What a Minibinder Needs to Cover CopC

The binder covers a surface of the bacterial copper resistance protein CopC where exposed tryptophans and a strand edge lie beside aliphatic and polar side chains. We start from a 64-residue minibinder that lays its second strand and first helix across this surface.

Target: MDIKHLVAATAALLSVSSFTATAADVAPPSAKAVRGASTYVEVENEPPPRLFVDAPLPEGLAIGVVWIQYRVENLRIVPVFGAGATKVSPRVGHLHITVDNLPWWWADASDNNTIDIAGLPAGEHTVRIELVNPNHKIYATRYVKFNLPVALQHEFHDKEHAHQ

Starting binder: MYRLRIKLIFRKDGITAIQSDIIAPTREDAERFIEFKERLAEILRDNGFEVELEIEIEDLSDLL

All structures and outcomes here are computed, and none has been checked by experiment. Each mutant is made from, and compared with, the best design so far, called the parent. Residues named below with numbers under 50 are the binder's; the rest are the target's.

Mutant 1. Problem: What does I18L/P25K/E42P do? Solution: It is expected to hurt badly, and no reliable complex emerges. In the parent, Ile18 grazes the target's Asn112, loop residue Pro25 rests on Trp105, and Glu42 has no lasting partner. Proline at 42 may disrupt the helix, though losing Pro25 could also matter.

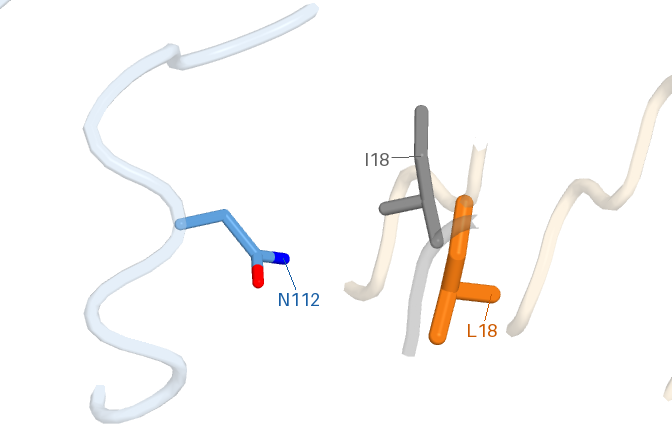
I18L overlaid on the parent's pose near Asn112, with the old side chain gray, the new one orange and target residues blue. Here and below, any dashes link polar atoms that lie close in one sampled model; only those that persist from model to model count as bonds in the text.

Mutant 2. Problem: How does F36E/L40F fare? Solution: It is predicted to bind far more weakly, with no dependable placement. The parent's Phe36 sits among the target's Trp104, Trp106, Ile117 and Leu120, while Leu40 meets Val65 and Asp116. Burying a charge in that greasy patch is probably costly, but the larger residue at 40 may contribute.

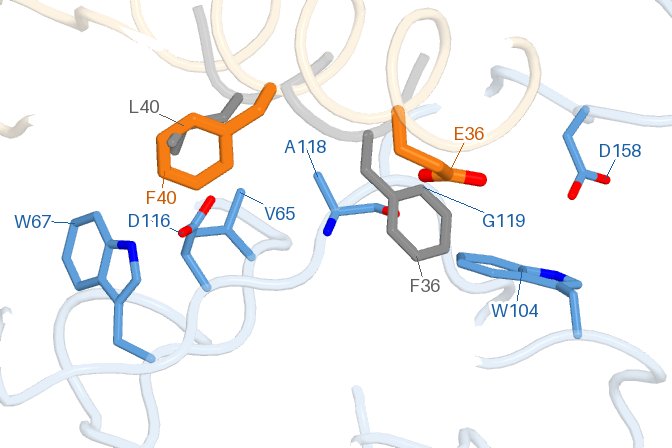
F36E/L40F with target residues including Val65, Trp104 and Asp116.

Mutant 3. Problem: What follows from Q19Y/R32Y/F36Y? Solution: The modelled interaction gets stronger, and this becomes the parent. Tyr19 keeps the backbone hydrogen bond to the target's Asn112. Tyr32 retains Trp104 and adds His163; Tyr36 keeps Trp106, Ile117 and Leu120 but loses Trp104. The binder's Asp29 gains a hydrogen bond to the Trp105 backbone. Rings plausibly suit this aromatic surface, though no single change can be credited.

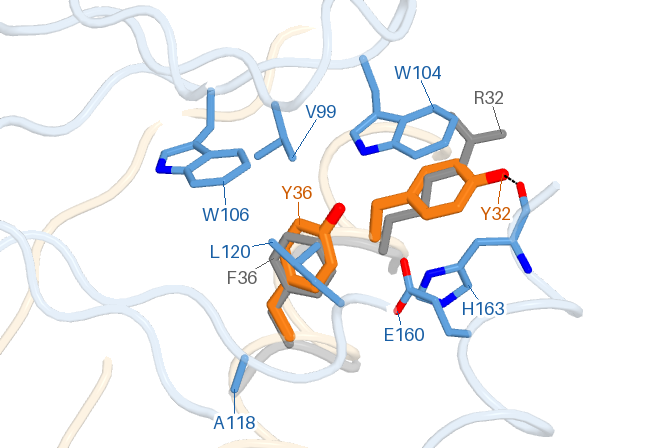
R32Y and F36Y near Trp104, Trp106, Leu120 and His163.

Mutant 4. Problem: Does F33Y/E35M/L40P help or hurt? Solution: It is expected to hurt severely, leaving the binder's placement uncertain. In the parent's helix, Phe33 contacts the target's Trp106, Glu35 contacts Lys159, and Leu40 lies against Val65, Asp116 and Ala118. Proline at 40 is a likely suspect, since it cannot donate a helical hydrogen bond.

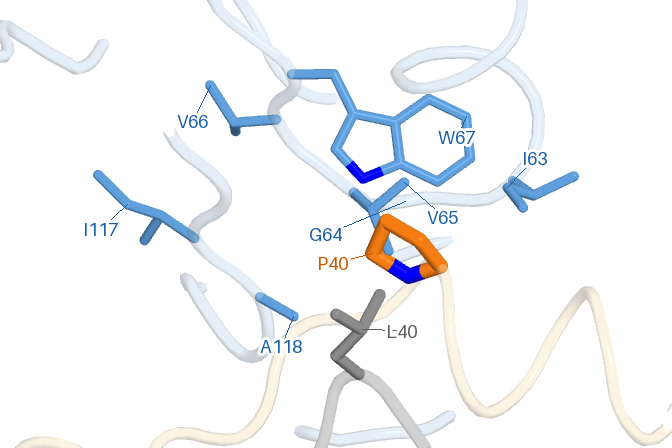
L40P overlaid on the parent's pose near Val65, Ile117 and Ala118.

Mutant 5. Problem: What about D21E alone? Solution: Predicted binding is much weaker. Like aspartate, the glutamate on this strand touches the target's Pro79 and hydrogen-bonds through backbone atoms with Ala109 and Ser110. These unchanged contacts do not explain the loss.

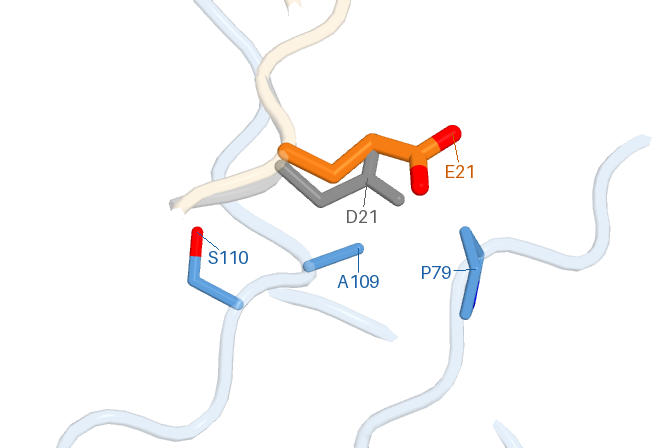
D21E beside Pro79, Ala109 and Ser110.

Mutant 6. Problem: How does R39M/L44W compare? Solution: The modelled interaction gets far weaker, and no credible arrangement is found. The parent's Arg39 stretches across the target's Ala118, Gly119 and Phe156, while Leu44 only brushes Ile63 and Trp67. Methionine may replace arginine poorly, or tryptophan may be too bulky.

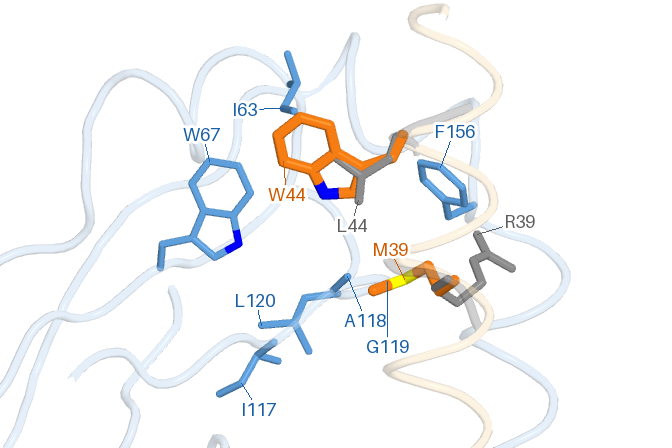
R39M/L44W overlaid on the parent's pose near Ile63, Trp67, Ala118 and Phe156.

Mutant 7. Problem: What is the effect of Y19N/Y32S/E38R? Solution: This mutant is predicted to bind much more weakly and cannot be placed reliably. In the parent, Tyr19 bonds to the target's Asn112, Tyr32 contacts Trp104 and His163, and Glu38 forms a salt bridge with Lys159. Removing two rings and setting a positive charge near lysine could each be costly.

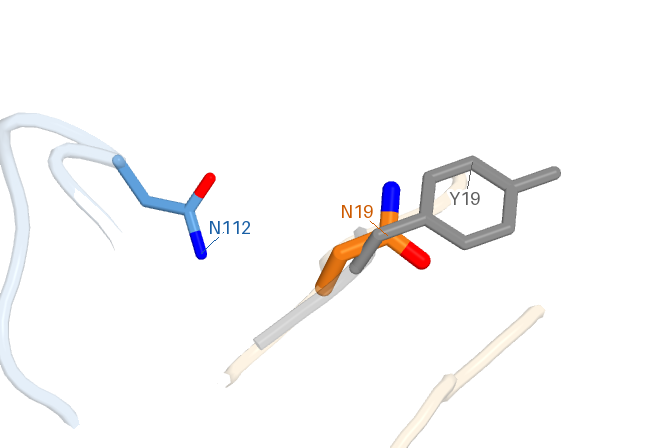
Y19N overlaid on the parent's pose near Asn112.

Mutant 8. Problem: What happens with Y32W? Solution: It is expected to hurt. Trp32 keeps the target's Trp104 but trades His163 for Phe156 and Lys159, while the binder's Ile43 and Asp46 pick up His154. The larger ring may rearrange the target's tail unfavorably; extra contacts do not guarantee a better design.

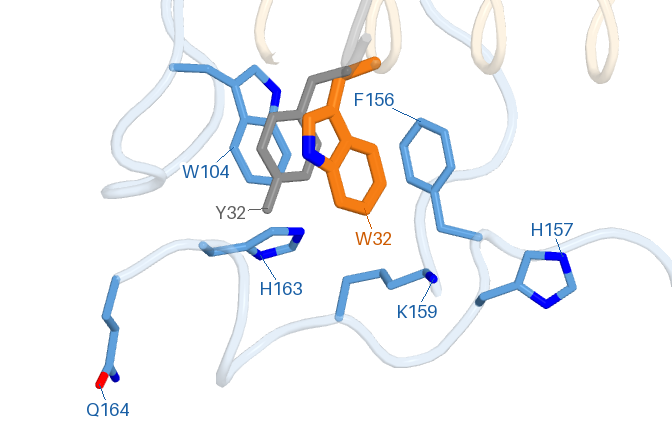
Y32W near Trp104, Phe156, Lys159 and His163.

Mutant 9. Problem: How does S20N/L40Q perform? Solution: The modelled interaction weakens sharply, and the binder shifts. Ser20's hydrogen bond to the target's Asn112 gives way to glancing contacts. Gln40 keeps Val65, reaches Trp67 and hydrogen-bonds to Asp116, but loses Ala118. The new bond may not repay putting a polar group in leucine's place.

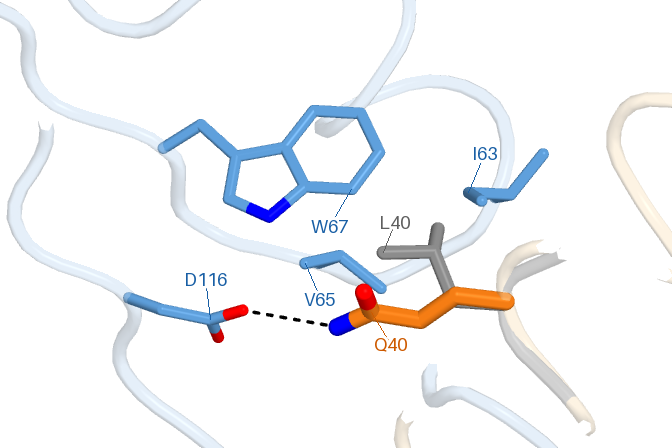
L40Q near Val65, Trp67 and Asp116, with the parent overlaid on the new pose.

Mutant 10. Problem: What does D21Y do? Solution: It is predicted to bind more tightly and becomes the parent. Tyr21 preserves the contact with the target's Pro79 and the backbone bonds with Ala109 and Ser110, and now also leans on Ala109. An uncharged ring probably covers these small nonpolar residues better than either acid.

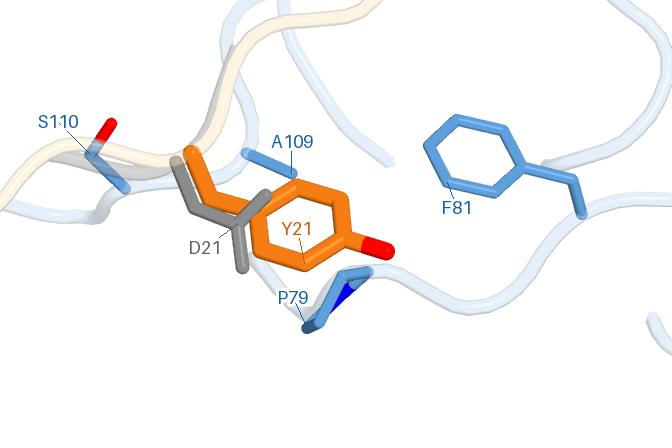
D21Y beside Pro79, Phe81, Ala109 and Ser110.

Mutant 11. Problem: Where does S20M/E35D/L40K lead? Solution: The modelled interaction gets much weaker, with no trustworthy complex. The parent's Ser20 hydrogen-bonds to the target's Asn112, Glu35 has no stable partner, and Leu40 meets Val65 and Asp116. Methionine lacks serine's hydroxyl, and lysine may suit Val65 poorly despite the nearby acid.

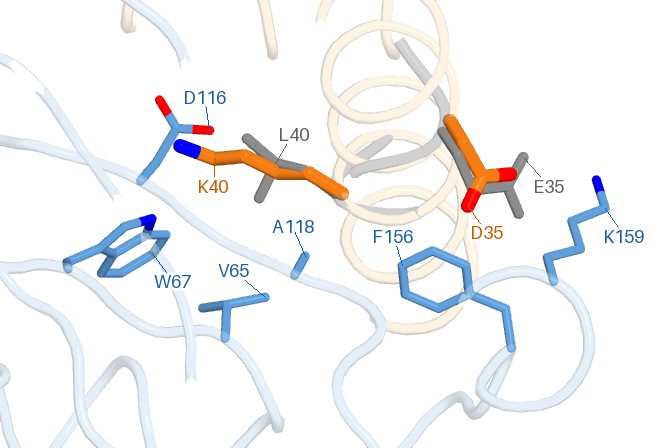
E35D/L40K overlaid on the parent's pose near Val65, Asp116 and Lys159.

Mutant 12. Problem: How does D46N fare? Solution: It is expected to hurt greatly, and the binder's position becomes uncertain. Asp46, on the helix, only skims the target's His154 in the parent. Its charge may matter, but that faint contact cannot explain so large an effect.

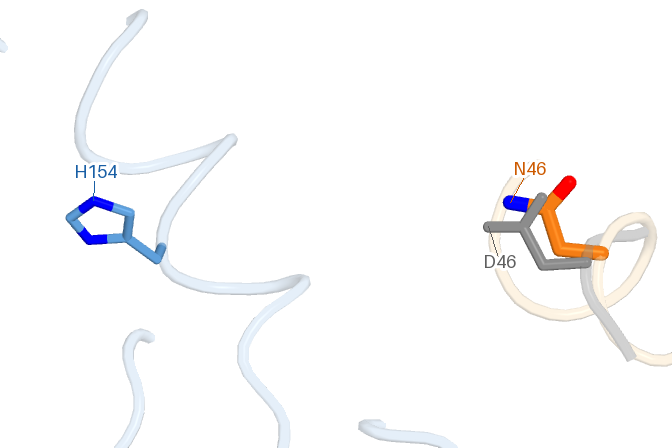
D46N near His154.

Mutant 13. Problem: What comes of S20D? Solution: Predicted binding is essentially unchanged, and the parent stays. Asp20 keeps the hydrogen bond to the target's Asn112 but brings a negative charge close to Asp116. Any repulsion seems small or offset.

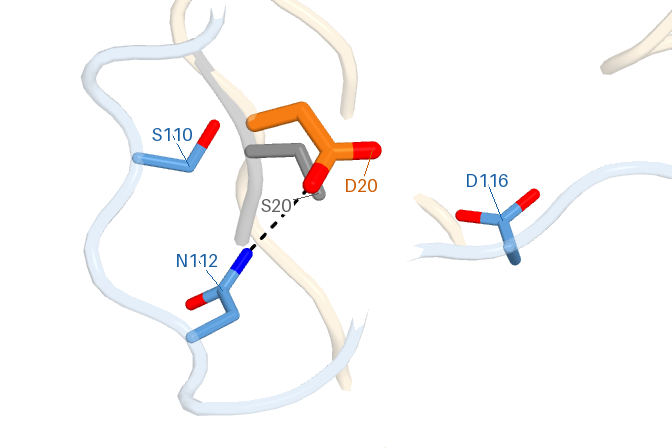
S20D near Ser110, Asn112 and Asp116.

Mutant 14. Problem: What does Y19N/L40F do? Solution: It is predicted to bind far more weakly, without a convincing placement. The parent's Tyr19 has a backbone bond to the target's Asn112, and Leu40 fits against Val65 and Asp116. Asparagine may favor the strand less, or phenylalanine may crowd the site. Both appeared in earlier weakened mutants, but never alone.

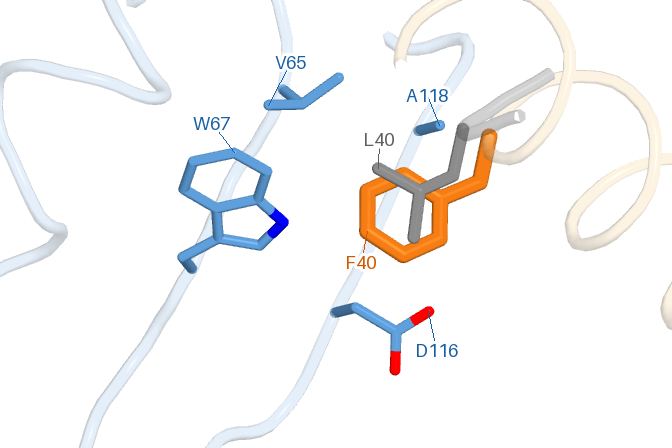
L40F near Val65, Trp67, Asp116 and Ala118.

Mutant 15. Problem: Does E42N/N47I help or hurt? Solution: A large loss is expected, and no dependable complex forms. In the parent, Glu42 lightly meets the target's His154 and Asn47 rests against Ile63. Isoleucine might seem a good partner there, but both new residues are imperfect helix formers; the contacts leave the cause open.

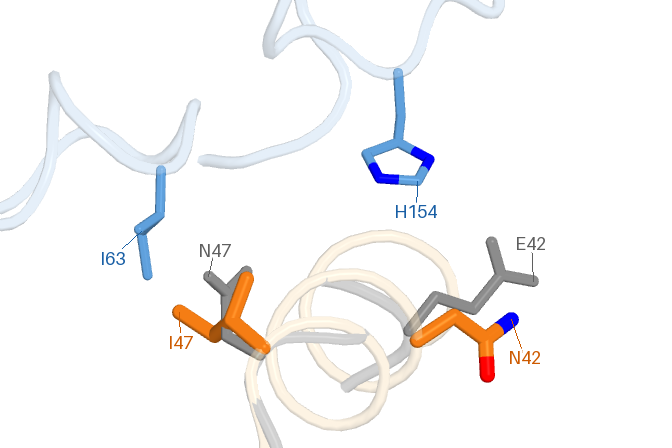
E42N/N47I overlaid on the parent's pose near Ile63 and His154.

Mutant 16. Problem: How does I18N/F33W/K37R turn out? Solution: The modelled interaction is much weaker, and the binder sits differently. Asn18 hydrogen-bonds to the target's Asp116, where Ile18 grazed Asn112. Trp33 loses phenylalanine's contact with Trp106, and Arg37 gives up lysine's salt bridge to Asp116. Those losses probably outweigh the new bond, though they could also result from the move.

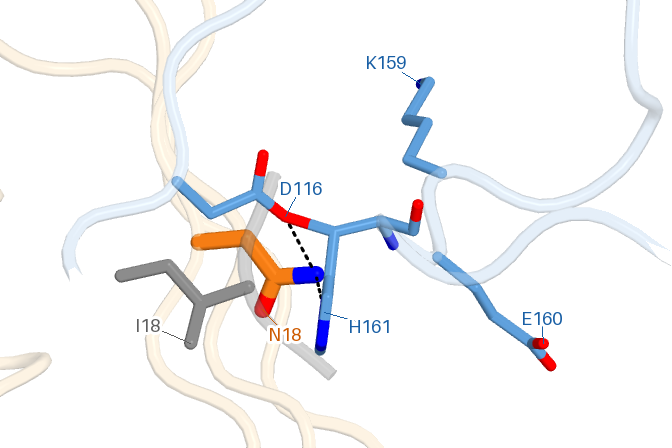
I18N near Asp116, Lys159, Glu160 and His161, with the parent overlaid on the new pose.

Mutant 17. Problem: What is the effect of F33Y/F49Y? Solution: It is expected to help, and both changes are kept. Tyr33 contacts the target's Trp106 as phenylalanine did, while loop position 49 has no lasting target contact before or after. The contacts do not explain the gain, but it suggests F33Y was not the main trouble in mutant 4.

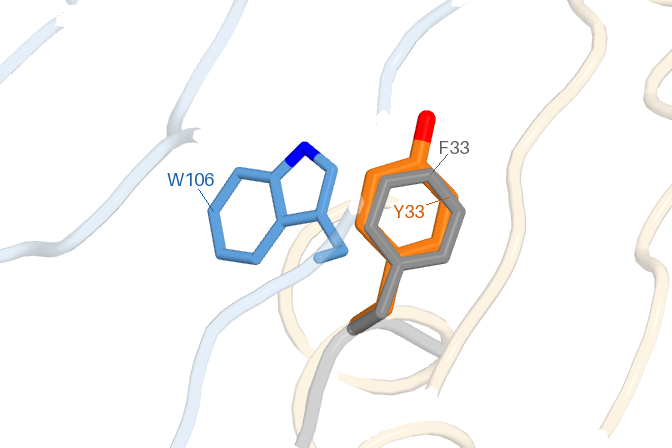
F33Y beside Trp106.

The best design is mutant 17, which carries Q19Y/D21Y/R32Y/F33Y/F36Y/F49Y. It is predicted to bind far more tightly than the start, and its interface is modelled with confidence.

Final binder: MYRLRIKLIFRKDGITAIYSYIIAPTREDAEYYIEYKERLAEILRDNGYEVELEIEIEDLSDLL

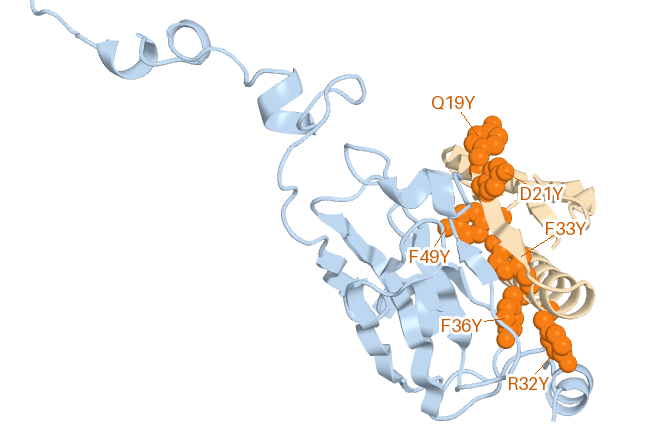
The final complex, with the target pale blue, the binder pale orange and changed side chains as orange spheres.

What does CopC want from a binder? The predictions favor a strand whose backbone pairs with the target's Ala107 and Ala109 through binder positions 23 and 21. They favor tyrosine at 21 over Pro79, and serine or aspartate at 20 to bond with Asn112. The binder's Ile22, Ile23 and Pro25 cover Trp106, Phe81 and Trp105, respectively.

On the helix, the predictions favor tyrosines at 32, 33 and 36 around the target's Trp104 and Trp106. In the final model, Tyr36 fills the patch formed with Val99, Ile117, Leu120 and Phe156, and hydrogen-bonds to Trp104. Lys37 pairs with Asp116, Arg39 spans Ala118 and Gly119, and Leu40 and Ile43 supply aliphatic cover for Val65.

The predictions disfavor D21E, Y32W and D46N individually. On the less direct evidence of combined changes, they also argue against helix prolines, a charge at 36, tryptophan at 33 and replacing Leu40.